Client: The target is the catalytic core domain of the N-acyl amino acid synthase FeeM from Burkholderiales, and the binder is a 91-residue minibinder.
Target sequence: MTSSFVREQAKPVERLPFTIKRVQSDEDMRKAVQIRHAAYSRHVPEFAKSLREPELSDYENDCVVLLAESKLDGSPLGSMRVQTNLGRQLSVEESVTLPDWLQGRRLAELSRLGVDGGRIGRLVKIALFKACFEYCENNRIDYLVLTGRTPVDRSYEQLLCVDVFEEKKTIPLQHVGNIPHRIMSFDIATGQERWEAANHPLLGFFRHTRHPDIDISKKTMPRPVRVPAAPRMPDQPRGNPFSFALA
Starting binder sequence: SEEEKAEFKKLVKRLEIKYALWLISQNERFAGEGEDFDEFGELAESVLRDLRKIIKSGDLDLMRKLLDKVDKEFPDDYFDEFFDFFDDFED
Every structure here, and every verdict on binding, is inferred by computation; nobody has measured any of it. The first mutation is L48Y, in the binder's second helix. Could it give the binder a tighter hold on the target?

Consultant: In the starting design, binder L48 rests its nonpolar side chain against the target's K71 and L72. With tyrosine there, the predicted hold is looser, so the starting design remains the working design. Y48 still touches K71 and L72 and adds a hydrogen bond to the backbone of K71, but the binder settles into a shifted pose. Binder V47 loses N240, R52 loses its own hydrogen bond to K71's backbone, and F83 loses a backbone hydrogen bond to R122. My inference is that the larger, more polar ring fits this spot less well than leucine.

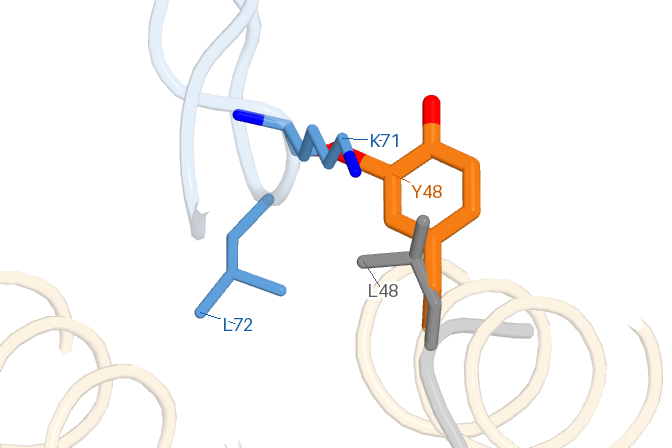
Close-up of L48Y beside target K71 and L72, with the old side chain gray, the new one orange and the target's residues blue. Here and below, any dashes link polar atoms that lie close in one sampled model; some don't hold up in repeat predictions, and the text doesn't count them.

Client: Next is F85N, in the loop near the binder's C-terminus. Is it an upgrade over the working design?

Consultant: Binder F85 lies against the target's P201 and L202, a nonpolar patch. The prediction calls the swap a sideways move, and the working design stays as it is. N85 has no steady contact with the target, as might be expected of a small polar side chain facing a nonpolar patch. Neighboring F86 now reaches L202, which may make up for part of the loss.

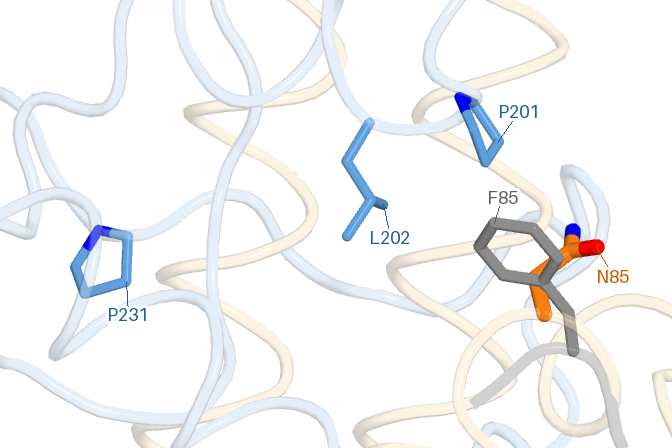
Close-up of F85N, with target P201, L202 and P231.

Client: Then Q26M, in the first helix. Should it be avoided?

Consultant: Binder Q26 makes only marginal contact with the target's P237. There is no reason to avoid the change: it is predicted to boost binding, and M26 joins the working design. The methionine now sits firmly against P237, and in the third helix L62 and K65 both gain contact with the target's F244, while V47 loses N240. A likely reason is that methionine's nonpolar side chain suits a proline better than glutamine's polar one does.

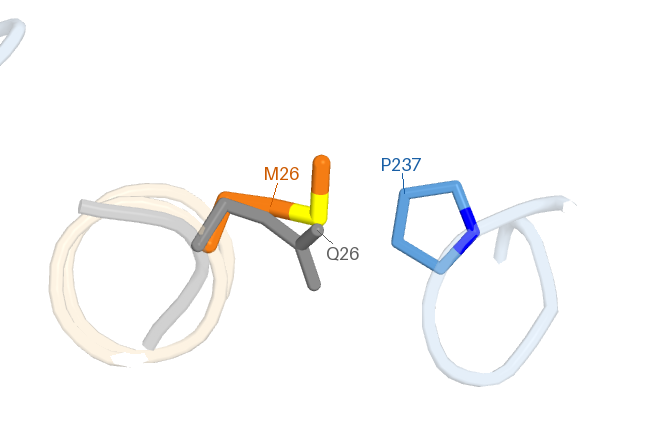
Close-up of Q26M, with target P237.

Client: The next round combines G32V + F40W + L62Y. What is the consequence for binding?

Consultant: Before the change, loop residue G32 just grazes the target's P12, F40 in helix 2 has faint contact with R15 and M233, and L62 in helix 3 lies on F244. Binding is predicted to be essentially unaltered, so none of the three is kept. V32 finds no steady partner, W40 settles on R15, and Y62 spans F244 and L246. Binder D91 also gains a backbone hydrogen bond to H43. The extra contact from the larger aromatic side chains evidently brings no predicted net gain, and the contacts don't say why.

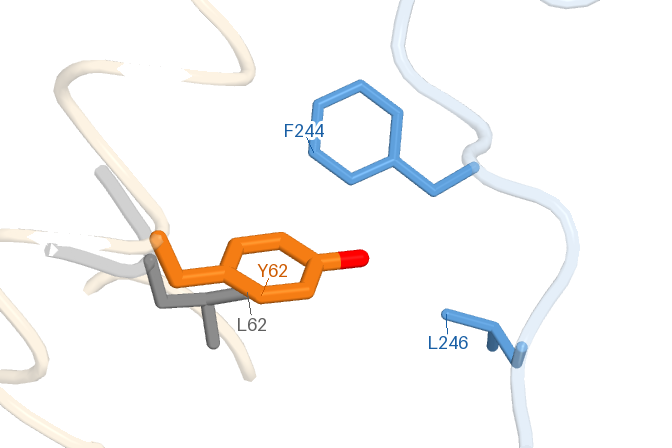
Close-up of L62Y, with target F244 and L246.

Client: Now R52K + F83T + D88L. Could these give a tighter hold?

Consultant: In the working design, R52 hydrogen-bonds to the backbone of the target's K71 and lies on L72. F83 touches R119 and makes a backbone hydrogen bond to R122, and D88 is hydrogen-bonded to S155 and Q158. The predicted hold stays similar, and the working design is unchanged. K52 keeps L72 but loses the hydrogen bond, T83 hardly meets R119, and L88 swaps its polar partners for P201 and L202. Elsewhere, V47 regains N240 and F85 reaches I126 and F205, while L62 and K65 lose F244 and K69 loses a hydrogen bond to P241's backbone. The likeliest reading is that nonpolar gains offset polar losses.

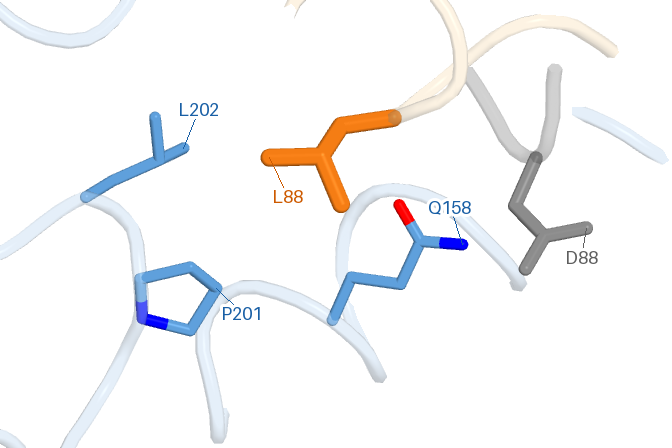
Close-up of D88L, with target Q158, P201 and L202.

Client: Next, R29K + D50R + F86I. Is this an upgrade?

Consultant: R29, in helix 1, brushes P237 and its neighbors. D50, in helix 2, lies against the target's L246, and F86, in the C-terminal loop, covers R122 and I126. The combination is a predicted downgrade, and the working design stands. K29 has no steady contact. R50 gains A245 and a hydrogen bond to L246's backbone, but I86 keeps only R122. The pose shifts, and L15 loses F242, K69 its hydrogen bond to P241's backbone, and D91 its salt bridge with R42. V47, D87 and F89 pick up new contacts that don't compensate. Isoleucine's smaller, non-aromatic side chain may cover less of the target, though the round can't separate the three changes.

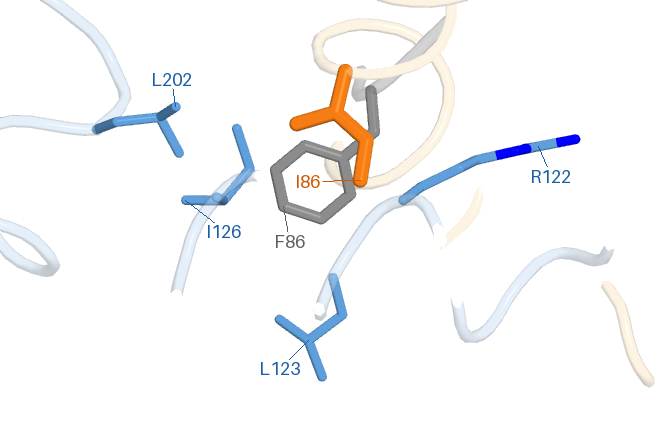
Close-up of F86I, with target R122, L123, I126 and L202.

Client: F40Y + F89D comes next. Should this pair be avoided?

Consultant: F40 has only light contact with the target's R15 and M233. F89 is a major contact in the C-terminal loop, lying over K125, I126, F129, S155, Q158, L159 and L202, with a backbone hydrogen bond to K125. Even so, the pair is predicted to improve binding, and both mutations enter the working design. Y40 shows no steady contact, while D89 gives up all that packing for a salt bridge with K125. E16 gains I120 but sits near the like-charged D73, F83 gains L123, and F86 and D87 let go of R122. Opposite charges at D89 and K125 may help, but the contacts alone don't account for the gain, nor does the round show which mutation brings it.

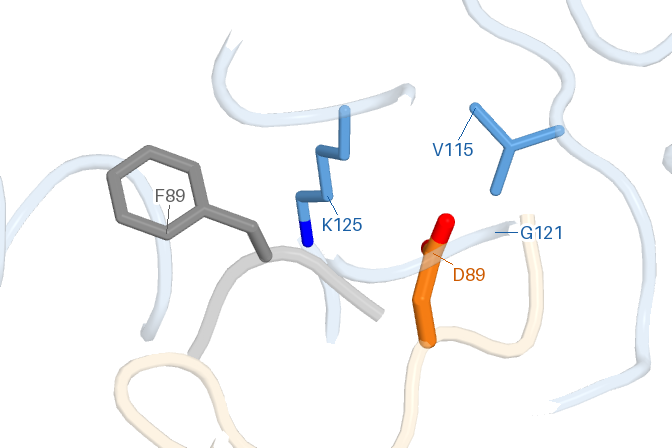
Close-up of F89D, with target V115, G121 and K125.

Client: Then A20S + D80N + E90N. What happens to binding?

Consultant: A20, in helix 1, touches the target's P17. D80, in helix 4, holds R119 in a salt bridge, and E90, near the C-terminus, lies against H43. Binding is predicted to be reduced, so all three are dropped. S20 keeps P17, but N80 and N90 have no steady contact. L66 gains F244, and E16 is no longer close to D73, yet neither rescues the design. A plausible cause is the loss of negative charge at position 80, since neutral asparagine can't form a salt bridge with R119.

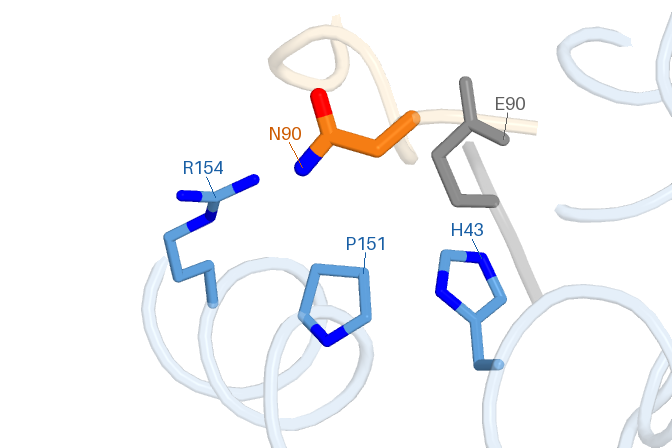
Close-up of E90N, with target H43, P151 and R154.

Client: Next is D91Q, at the binder's last residue. Could it tighten the hold?

Consultant: D91 lies against the target's H43 in the working design. The predicted hold stays similar, and aspartate is retained. Q91 moves to V115 and makes a backbone hydrogen bond to R42. One modest set of contacts replaces another, which probably explains the flat result.

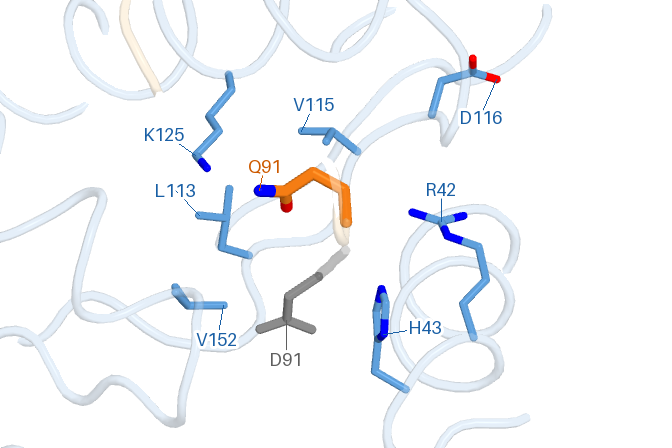
Close-up of D91Q, with target R42, H43, L113, V115, D116, K125 and V152.

Client: E35I + L51D, both in helix 2. An upgrade?

Consultant: E35 is only loosely near the target's A10, V13 and R210, whereas L51 lies squarely on F242. The prediction is a severe downgrade, and the working design is kept. The model no longer places the binder with any confidence, so there are no new contacts to compare. The likely culprit is a charged aspartate facing the aromatic F242, but E35I changes in the same round and can't be cleared.

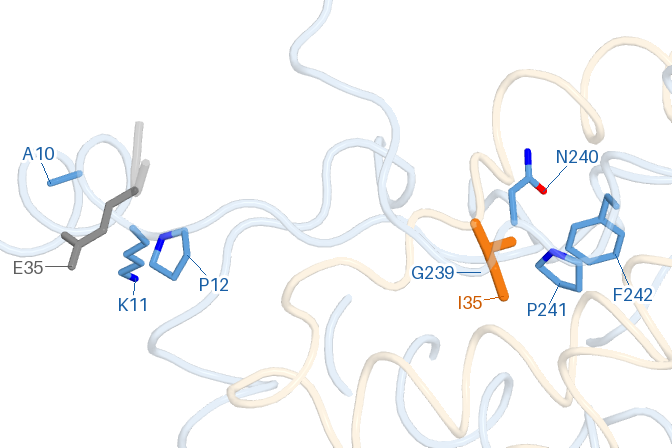
Close-up of E35I, with target A10, K11, P12, G239, N240, P241 and F242.

Client: Now K13R + F85Y + D87Y. Should they be avoided?

Consultant: K13, in helix 1, forms a salt bridge with the target's D116. F85 touches Q158, H200, P201 and L202 and makes a backbone hydrogen bond to Q158, and D87 pairs with R154. Avoiding them isn't necessary, but the set is predicted to be neutral, and the working design doesn't change. R13 bridges both D73 and D116, hydrogen-bonds to S75 and touches L77. Y85 keeps only P201 and L202, and Y87 trades its salt bridge for contact with R154 and a backbone hydrogen bond to K125. The pose shifts, with V12 meeting D73 and E16 exchanging L77 for P17 and S70. Gains in charge pairing around R13 may be balanced by losses in the loop.

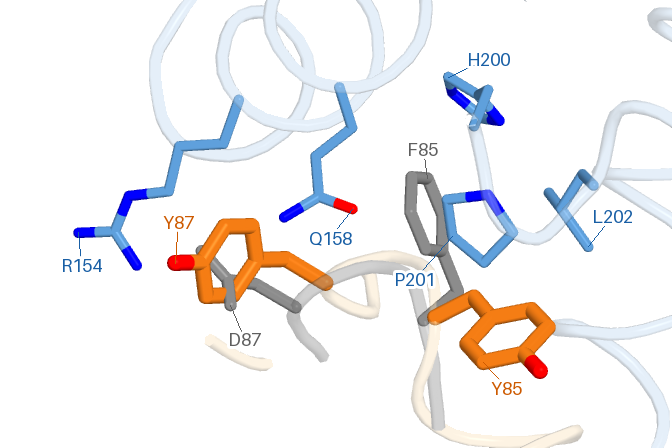
Close-up of F85Y and D87Y, with target R154, Q158, H200, P201 and L202.

Client: The next round is F37D + D89F. What does it do to binding?

Consultant: F37, in helix 2, has no steady contact in the working design, and D89 holds K125 in its salt bridge. Binding is predicted to be reduced, so F37 and D89 both stay. D37 touches V13 and forms a salt bridge with R210. F89 recovers its broad packing from K125 to L202 and its backbone hydrogen bond to K125, while F86 loses K125, F129 and S155. The two phenylalanines may be competing for the same surface, so that F89's return adds less than it seems to.

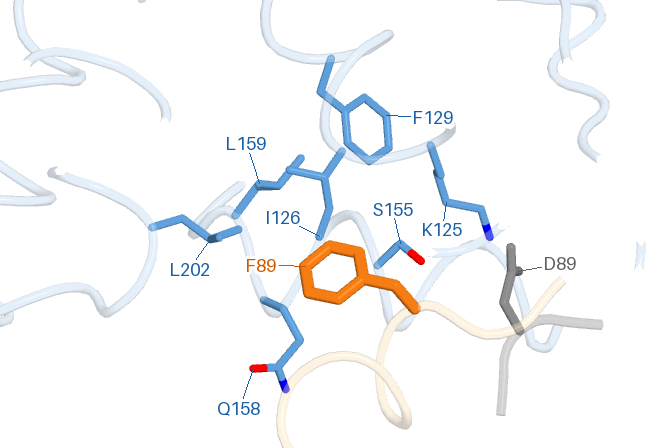
Close-up of D89F, with target K125, I126, F129, S155, Q158, L159 and L202.

Client: L23I, in helix 1. Could it hold the target more tightly?

Consultant: L23 lies against the target's R15, L16 and P17. The predicted hold stays similar, and leucine remains. I23 keeps R15 and L16 but loses P17, while F37 gains V13. The two side chains match in size and nonpolar character, so a small effect is unsurprising.

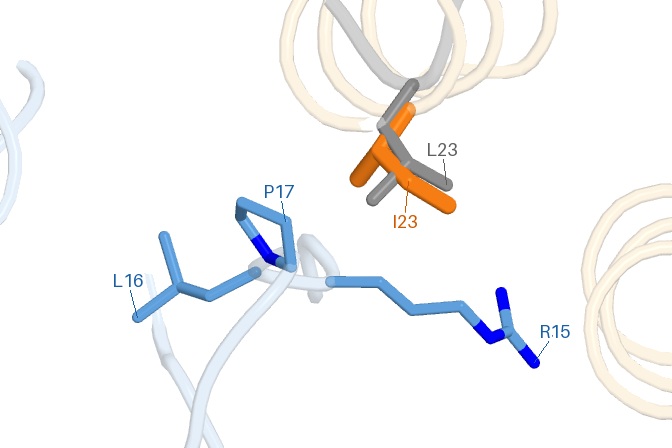
Close-up of L23I, with target R15, L16 and P17.

Client: Next, K13A + A31P + E73P. Is it an upgrade?

Consultant: K13 pairs with the target's D116, loop residue A31 is barely in reach of P12, and E73, in helix 3, lies on P241. This is predicted to be a steep downgrade, and the working design is untouched. None of the three new residues keeps a steady contact. The pose shifts, and L15 loses both L72 and F242. Proline tends to disrupt a helix, so E73P is a reasonable suspect, but K13A also removes a charge and the round can't divide the blame.

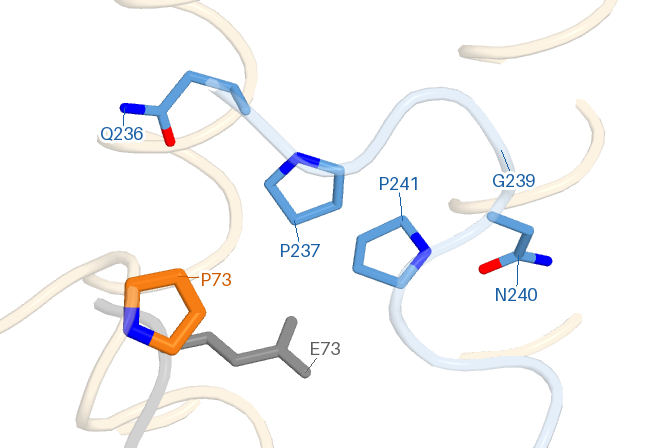
Close-up of E73P, with target Q236, P237, G239, N240 and P241.

Client: L48Y returns, now on the updated working design. Should it be avoided here?

Consultant: L48 still rests on the target's K71 and L72. Yes, avoid it: predicted binding drops sharply, and leucine stays. Y48 again keeps both neighbors and adds the hydrogen bond to K71's backbone, and F37 even gains V13. The contacts therefore don't explain the size of the drop. A poor fit for the bulkier, more polar ring remains the simplest inference.

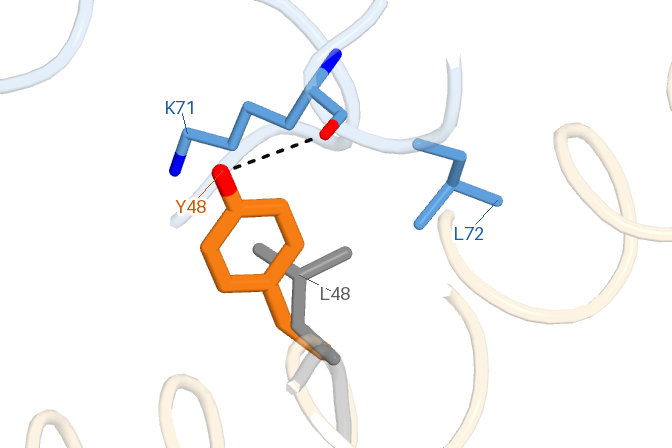
Close-up of L48Y on the updated working design, with target K71 and L72.

Client: Then K13R + F37E + V47A. What is the consequence?

Consultant: K13 pairs with the target's D116, F37 has no steady contact, and V47, in helix 2, lies on F242. Binding is predicted to be enhanced, and all three mutations are carried forward. R13 forms a salt bridge with D73, hydrogen-bonds to S70 and touches L77. E37 meets V13 and forms a salt bridge with R210, while A47 hardly touches the target. In the shifted pose V12 gains L72 and D73, and E16 trades L77 for P17, though L15 loses L72 and F242. Two well-matched charge pairs are the likeliest reason, but no variant tests them separately.

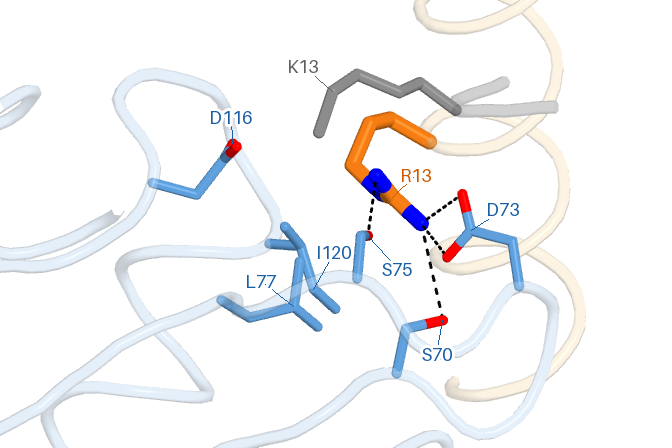
Close-up of K13R, with target S70, D73, S75, L77, D116 and I120.

Client: So which design ends up best?

Consultant: This last one, predicted to be far better than the start. It carries K13R, Q26M, F37E, F40Y, V47A and F89D.
Final binder sequence: SEEEKAEFKKLVRRLEIKYALWLISMNERFAGEGEDEDEYGELAESALRDLRKIIKSGDLDLMRKLLDKVDKEFPDDYFDEFFDFFDDDED

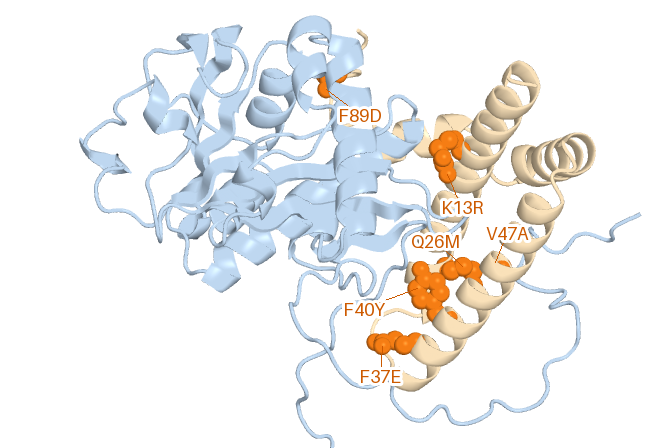
The whole final complex, target pale blue and binder pale orange, with the side chains that differ from the start shown as orange spheres.

Client: What does this target want from a binder?

Consultant: The predictions favor a nonpolar core ringed by matched charges. For the core, Y19 and W22 in helix 1, L48, L51 and I55 in helix 2, and L62, L66 and V70 in helix 3 cover the target's L72, F242 and F244. Position 48 wants leucine: tyrosine fails there twice, on its own each time. Position 51 probably needs to stay nonpolar, though its aspartate was tested only alongside E35I. L23 can become isoleucine at little cost, and M26 is the one gain traceable to a single mutation.

Around that core, charge should answer charge. A positive residue at 13 suits D73 or D116, and arginine appears in the best design. Negative residues suit 37, facing R210, 80, facing R119 and R122, and 89, facing K125. These preferences come from combined rounds, so they are leanings, and at 37 aspartate also appears in a losing pair. At 91, glutamine does about as well as aspartate. In the C-terminal loop, F86 covers the nonpolar surface around I126 and F129, while F85 tolerates replacement.

What to avoid is tyrosine at 48 and, more tentatively, a charge at 51, proline within helix 3 and the loss of D80's charge. Counting contacts is also a poor guide: F89 touches far more of the target than D89 does, yet the predictions favor the designs with D89.